User: The target is VSAL_I2591, a UPF0231 protein from Aliivibrio salmonicida. The site spans a face of beta strands and a neighboring stretch of helix and loop, and the binder is a nanobody.

Target sequence: MDYEFKKNTLDGTYHANFSMGHEAMGRWLVEDVAKDTELLAELYKQIAAVKNTQDEWKLSGKVMTLVLTDQEVIVQENALFENSEEEFEEDIHIYDDECISVCGLEDFETMLQSWEAFIRRF

Starting nanobody: EVQLVESGGGLVQAGGSLRLSCAASGFKSRVYISGWYRQAPGKQRVVVASINWLGNTKYPDSVKGRFTISRDNAKNTVYLQMNSLKPEDTAVYYCAKKSLFERSEPHWGQGTQVTVSS

Folding the sequences together gives this model.
Amino acid sequence: MDYEFKKNTLDGTYHANFSMGHEAMGRWLVEDVAKDTELLAELYKQIAAVKNTQDEWKLSGKVMTLVLTDQEVIVQENALFENSEEEFEEDIHIYDDECISVCGLEDFETMLQSWEAFIRRF
Amino acid sequence: EVQLVESGGGLVQAGGSLRLSCAASGFKSRVYISGWYRQAPGKQRVVVASINWLGNTKYPDSVKGRFTISRDNAKNTVYLQMNSLKPEDTAVYYCAKKSLFERSEPHWGQGTQVTVSS
């Protein structure tokens, strides 16, 4: 998972360019985390809490949901499940890569640290 | 190597219940989709239950309210509770598991026979 962060100095908006298959992670980061330092602190706490456990932690937003495990992190759009009427083999094969992003827990933590350092400069 | 082993199949009278288990070895992902499929003789394999990484479940109308998928991640095991069984539920039942992290093809078990007598 590769990423680059930018700030548009004309309108003050943040942008994140993520590698293919991880666009949903970038949207979640910019839109749901943004400059929320309390959420960042909670995320670091929960990352530490799930390490070397069988536990998971879920953050349910209005648009997106994050799940942390000791090895993996997934973010997905909630709408992915609202219109799924198919009950056969397609559930195991069908997802929209634009709506889902999965990475390793350590890569996720590194990404959050990079984002925090980036927003702190502005 | 990933292996899925189904168990709990057998012969049961109509109206009865069975609980299938799917024990995985070598499967390490916690971010996965898992499901139960069945194949009657001369028919295509079809899904009868699925569970995703959020714990959300889905069922076709033919089994909704009778079948329940569940899991125990500590045991790396997925279950299918089948109640109010009908002769038309007779099939070989397969479990499948797919990691979203690896984005590989699903892993399949070898199947367990369920036979429902009238």

How are mutants compared?

Reply: Every structure and outcome is computed rather than measured, with changes in binding reflecting how a structure prediction model rates each interface. Each mutant is made from and compared with the template, the best design so far. Numbering runs sequentially along each chain, without an antibody scheme.

User: What does R30I do in CDR1?

Reply: Binder Arg30 lies against target Gln54 and Thr69 and hydrogen-bonds to the Gln54 backbone, while its own backbone bonds to target Glu72. Predicted affinity decreases sharply with isoleucine, and the nanobody cannot be placed reliably. A short, branched, nonpolar side chain may suit this polar edge poorly.

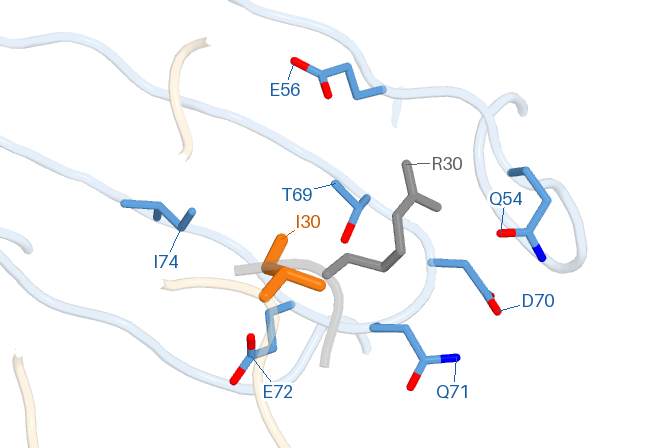
R30I near target Gln54, Thr69 and Glu72, with the old side chain gray, the new one orange and target residues blue. These views use one predicted model apiece and draw its polar contacts as dashes; the text follows the consensus of the predictions, so the two can differ.

User: And S50M in CDR2?

Reply: Binder Ser50 hydrogen-bonds to target Asp91. The mutant scores below the template. Methionine reaches target Phe88 and Ile92, but the hydrogen bond goes, and binder Val47 and Trp53 lose target Phe88 and Phe81, respectively. Among these neighbors, the larger side chain may displace useful contacts.

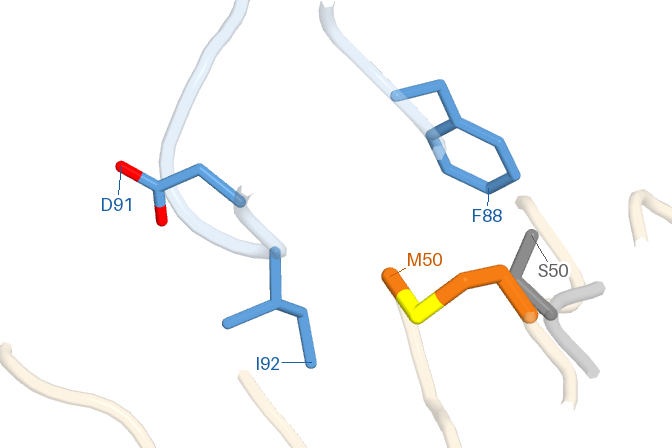
S50M beside target Phe88, Asp91 and Ile92.

User: What about K98L in CDR3?

Reply: Binder Lys98 rests against target Ile92. Predicted affinity is about the same, so lysine stays. Leucine touches target His93 instead, suggesting that this template does not depend on a charge here.

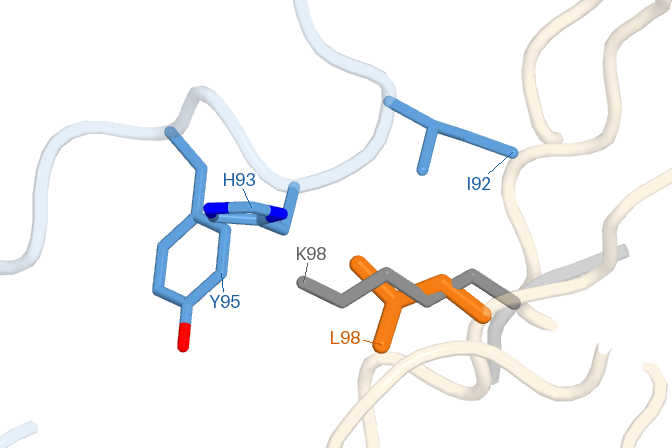
K98L with target Ile92, His93 and Tyr95.

User: How does W53A fare?

Reply: Binder Trp53, in CDR2, covers target Ile74, Gln76, Phe81 and Ile100 and hydrogen-bonds to Gln76. The predicted effect is negative. Alanine retains only Ile74, so removing the ring probably uncovers surface that the unchanged neighbors cannot adequately fill.

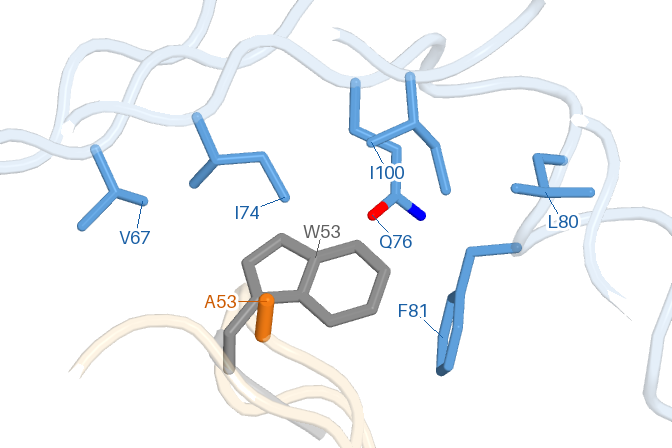
W53A among target Ile74, Gln76, Phe81 and Ile100.

User: What happens with F101R?

Reply: Binder Phe101, in CDR3, lies across target Glu72, Val102, Cys103 and Gly104. Predicted affinity is lower. Arginine forms a salt bridge with Glu72 but loses Cys103 and Gly104. A flat ring seems to serve this strand surface better than an added charge pair.

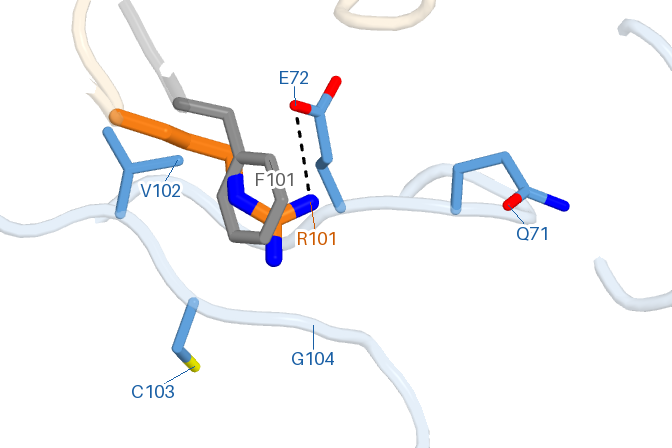
F101R beside target Glu72, Val102, Cys103 and Gly104.

User: And Y59V?

Reply: Binder Tyr59, in CDR2, has no consistent contact with the target. The mutant scores about level with the template and is not kept. Valine only grazes target Phe88, which fits a peripheral position.

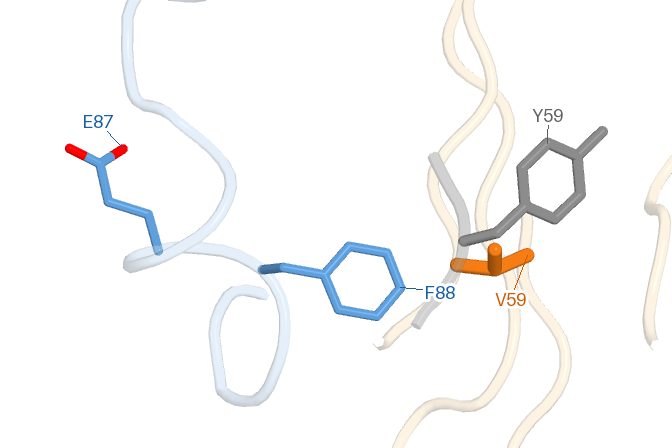
Y59V near target Glu87 and Phe88.

User: What does V31I do?

Reply: Binder Val31, in CDR1, touches target Glu72, Ile74 and Val102, and its backbone hydrogen-bonds to Glu72. Predicted affinity increases slightly, and this mutant becomes the template. Isoleucine keeps the backbone bond and meets target Thr69, Glu72 and Ile74. Its extra carbon may fill the space over the strands a little better.

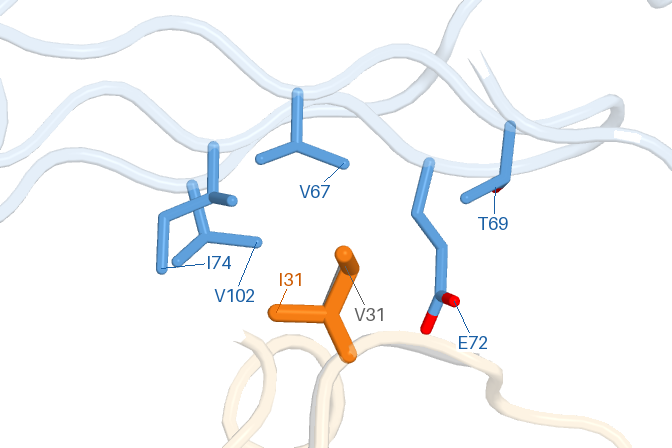
V31I among target Val67, Thr69, Glu72, Ile74 and Val102.

User: What about I31G, S50M and L100F together?

Reply: Binder Ile31 has the contacts just described, Ser50 has no stable partner in this template, and Leu100 in CDR3 brushes target Ile74 and Val102. The mutant scores far below the template, and no dependable binding arrangement emerges. Glycine could remove packing and loosen CDR1, but the loss cannot be assigned to any one mutation.

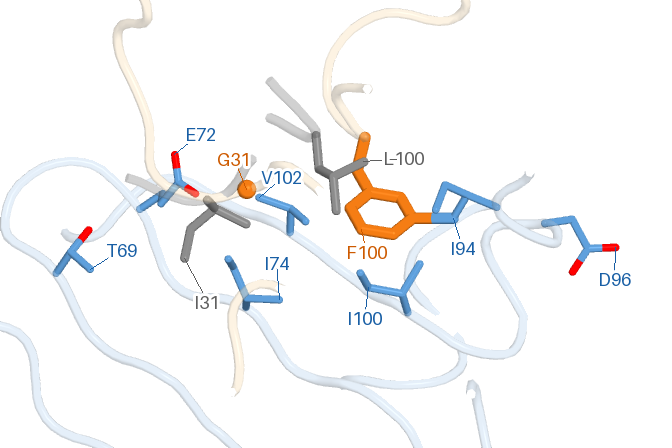
I31G and L100F with target Thr69, Glu72, Ile74 and Val102.

User: What about S50M, W53A and L54I together?

Reply: All are in CDR2. Binder Ser50 lacks a stable partner, Trp53 covers target Ile74, Gln76, Phe81 and Ile100, and binder Leu54 touches target Lys58, Gln76 and Phe81. Predicted affinity is higher, and all three mutations enter the template.

The nanobody shifts on the target. Its Met50 meets target Phe81, Phe88 and Ile92, and its Ala53 touches target Ile74. Binder Ile54 lies against target Thr65 and Gln76 and bonds through its backbone to target Lys58. S50M and W53A each lower predicted affinity alone in the starting design, so their effects seem to depend on context. Perhaps removing tryptophan lets methionine take over the contact with target Phe81.

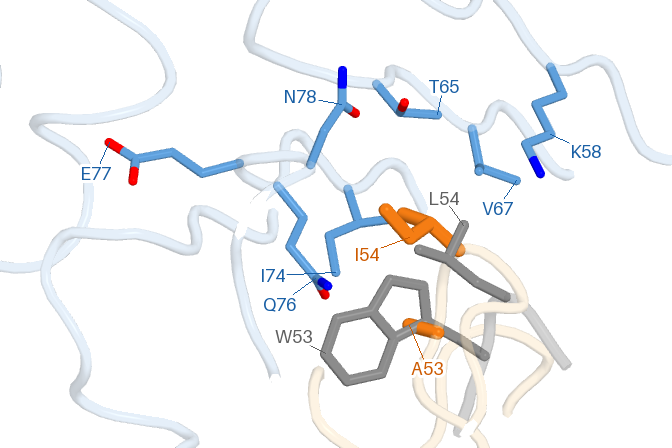
L54I and W53A near target Lys58, Thr65, Ile74 and Gln76.

User: What does the reversal I54L do?

Reply: Binder Ile54 contacts target Thr65, Gln76 and Lys58 as above. With leucine, predicted affinity decreases. Those contacts persist, but binder Met50 loses target Phe81 and binder Ala53 loses target Ile74. This isolates a contribution from isoleucine, whose branching near the backbone may help position the loop.

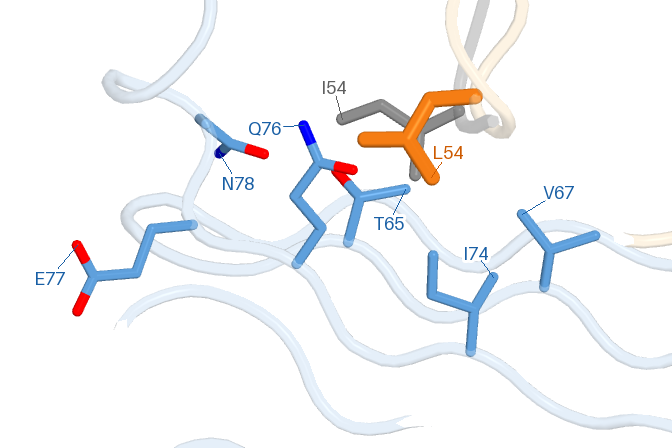
I54L beside target Thr65, Val67, Ile74 and Gln76.

User: And E105T in CDR3?

Reply: Binder Glu105 makes only glancing contact with target His93. The predicted effect is roughly neutral, and the template stands. Threonine finds no lasting partner, so this position probably contributes little.

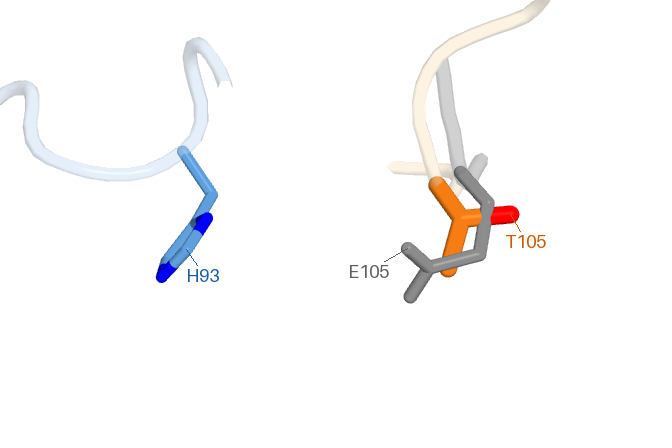
E105T near target His93.

User: How does R103I fare?

Reply: Binder Arg103, in CDR3, leans on target Tyr95 and hydrogen-bonds to it. The mutant scores below the template. Isoleucine makes no consistent contact, probably because it lacks both arginine's reach and its hydrogen-bond donors.

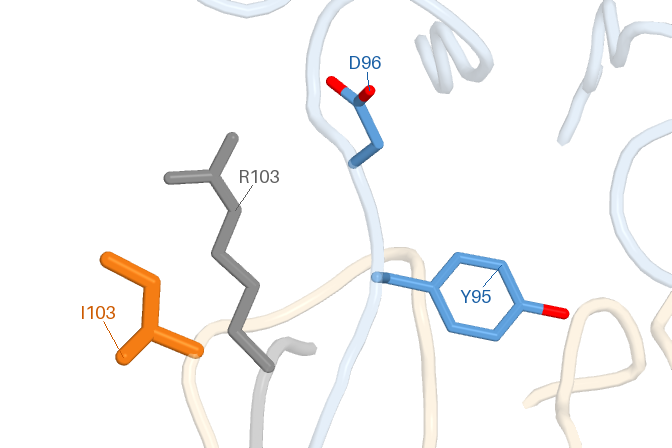
R103I beside target Tyr95 and Asp96.

User: What happens with R30Q?

Reply: Binder Arg30 still touches target Gln54 and Thr69, with hydrogen bonds to target Gln54 and Glu72. Predicted affinity is essentially unchanged, and arginine stays. Glutamine reproduces these contacts. Taken with R30I, this suggests that a flexible polar side chain matters more here than positive charge.

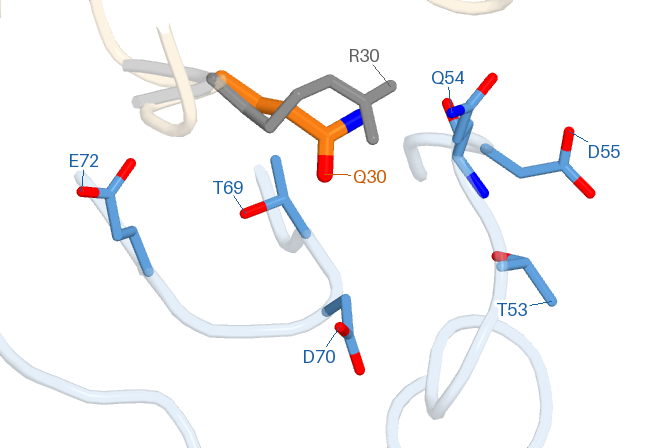
R30Q with target Gln54, Thr69 and Glu72.

User: What about K98I?

Reply: In this template, binder Lys98 only skims target Ile92 and His93. The predicted effect is negative. Isoleucine holds no contact, and elsewhere binder Met50 loses target Phe81 and binder Ile31 loses target Val102. Since leucine is tolerated in the starting design, branching near the backbone may be the problem, though the templates differ.

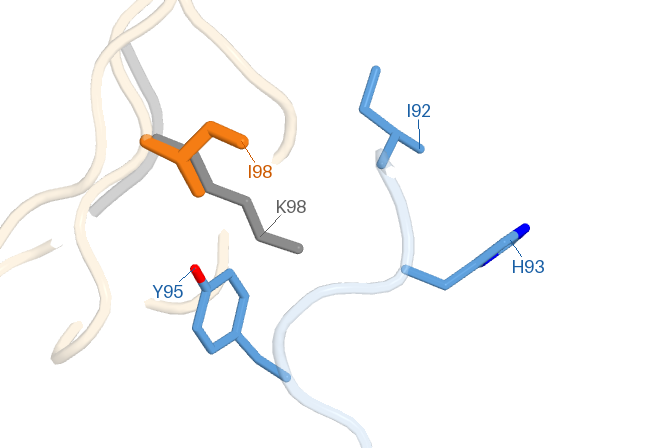
K98I near target Ile92, His93 and Tyr95.

User: And K98F?

Reply: The same lysine, with its light touch on target Ile92 and His93, becomes aromatic. Predicted affinity is lower. Phenylalanine reaches target Ile94 and Tyr95, but binder Arg30 changes partners, losing target Thr69 and Glu72. Accommodating the ring may disturb how CDR1 sits.

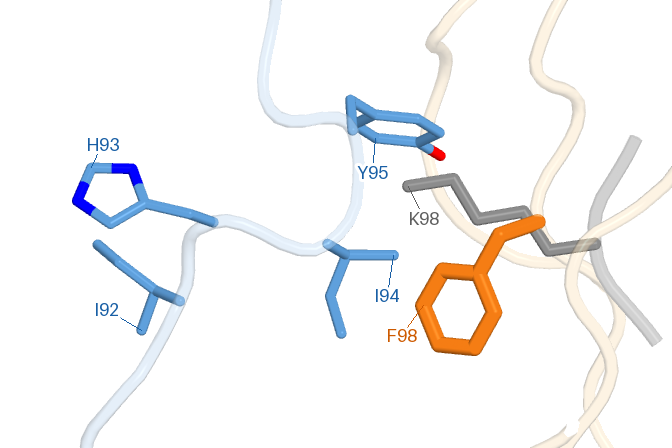
K98F among target Ile92, His93, Ile94 and Tyr95.

User: What does I54E do?

Reply: Binder Ile54 sits against target Thr65 and Gln76, its backbone bonded to target Lys58. The predicted effect is strongly negative. Glutamate keeps only Thr65 and forms no salt bridge with that lysine. Placing a charge here likely costs hydration without a compensating partner.

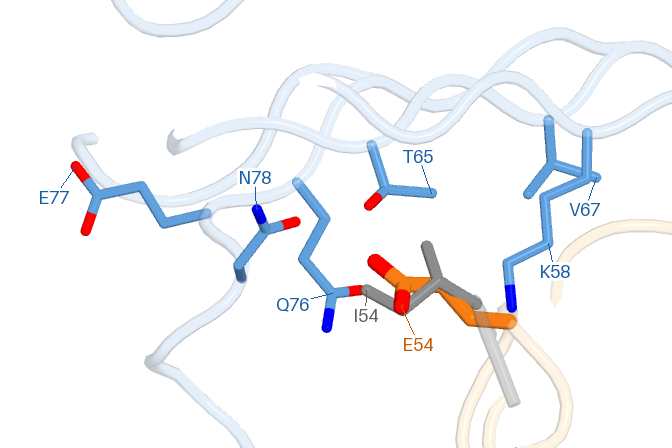
I54E beside target Lys58, Thr65, Val67 and Gln76.

User: How about I51W in CDR2?

Reply: Binder Ile51 scarcely reaches target Phe81. The mutant scores about even with the template and is not carried forward. Tryptophan makes no lasting contact, so its bulk apparently adds nothing to the interface.

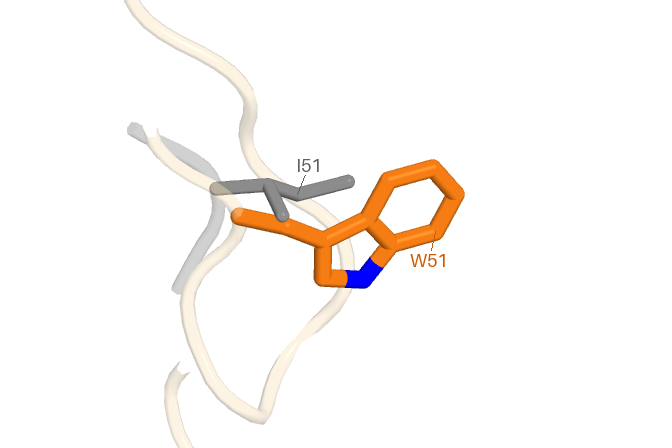
I51W, with no target residue close enough to be drawn.

User: What happens with K98R?

Reply: Binder Lys98 again starts with faint contacts to target Ile92 and His93. Predicted affinity increases, and the mutant becomes the template. Arginine settles against both residues and hydrogen-bonds to the backbones of target Ile92 and Ile94. Its guanidinium group probably reaches carbonyls that lysine misses, making bonds that leucine, isoleucine and phenylalanine side chains cannot form.

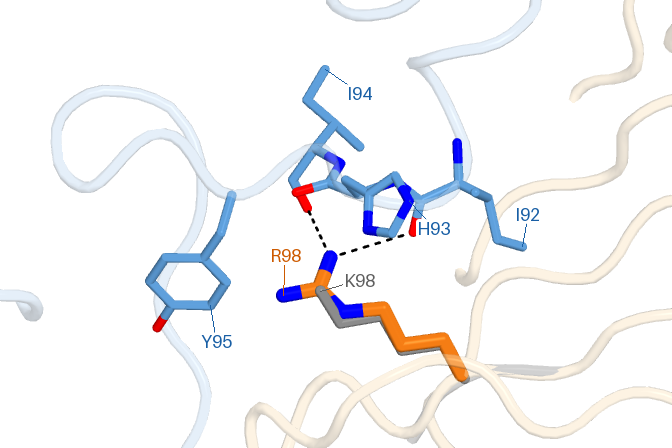
K98R with target Ile92, His93, Ile94 and Tyr95.

User: Which design is best overall?

Reply: The one carrying V31I, S50M, W53A, L54I and K98R. It scores far above the starting nanobody, and its interface is predicted with moderate confidence.

Final sequence: EVQLVESGGGLVQAGGSLRLSCAASGFKSRIYISGWYRQAPGKQRVVVAMINAIGNTKYPDSVKGRFTISRDNAKNTVYLQMNSLKPEDTAVYYCAKRSLFERSEPHWGQGTQVTVSS

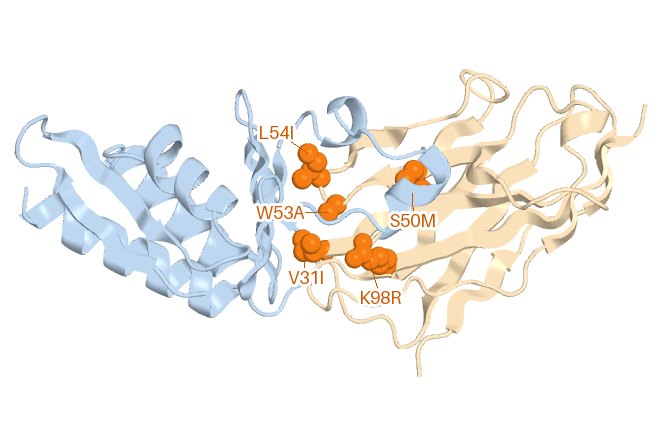
The whole final complex, with the target pale blue, the binder pale orange and side chains that differ from the start as orange spheres.

User: What does this target want from a binder?

Reply: Over the strands, the predictions favor well-fitted nonpolar side chains. Binder Ile31 covers the patch around target Ile74, binder Ile54 meets target Thr65, Val67 and Gln76, and binder Phe101 lies on target Val102 and Cys103. At the edge, binder position 30 suits a long polar residue, arginine or glutamine, while the CDR1 backbone hydrogen-bonds to target Glu72.

Along the helix and loop, they favor binder Met50 against target Phe81, Phe88 and Ile92, when it comes with binder Ala53 and Ile54. They also favor arginines in CDR3: Arg98 to bond with the target backbone, and Arg103 to meet target Tyr95 and Asp97.

The predictions argue against isoleucine at binder positions 30, 98 and 103, phenylalanine at 98, arginine at 101, leucine or especially glutamate at 54, and S50M or W53A alone. The mutations at peripheral positions 51, 59 and 105 make little difference. Overall, they favor fitting neighboring CDR2 residues as a group while preserving the CDR1 and CDR3 contacts.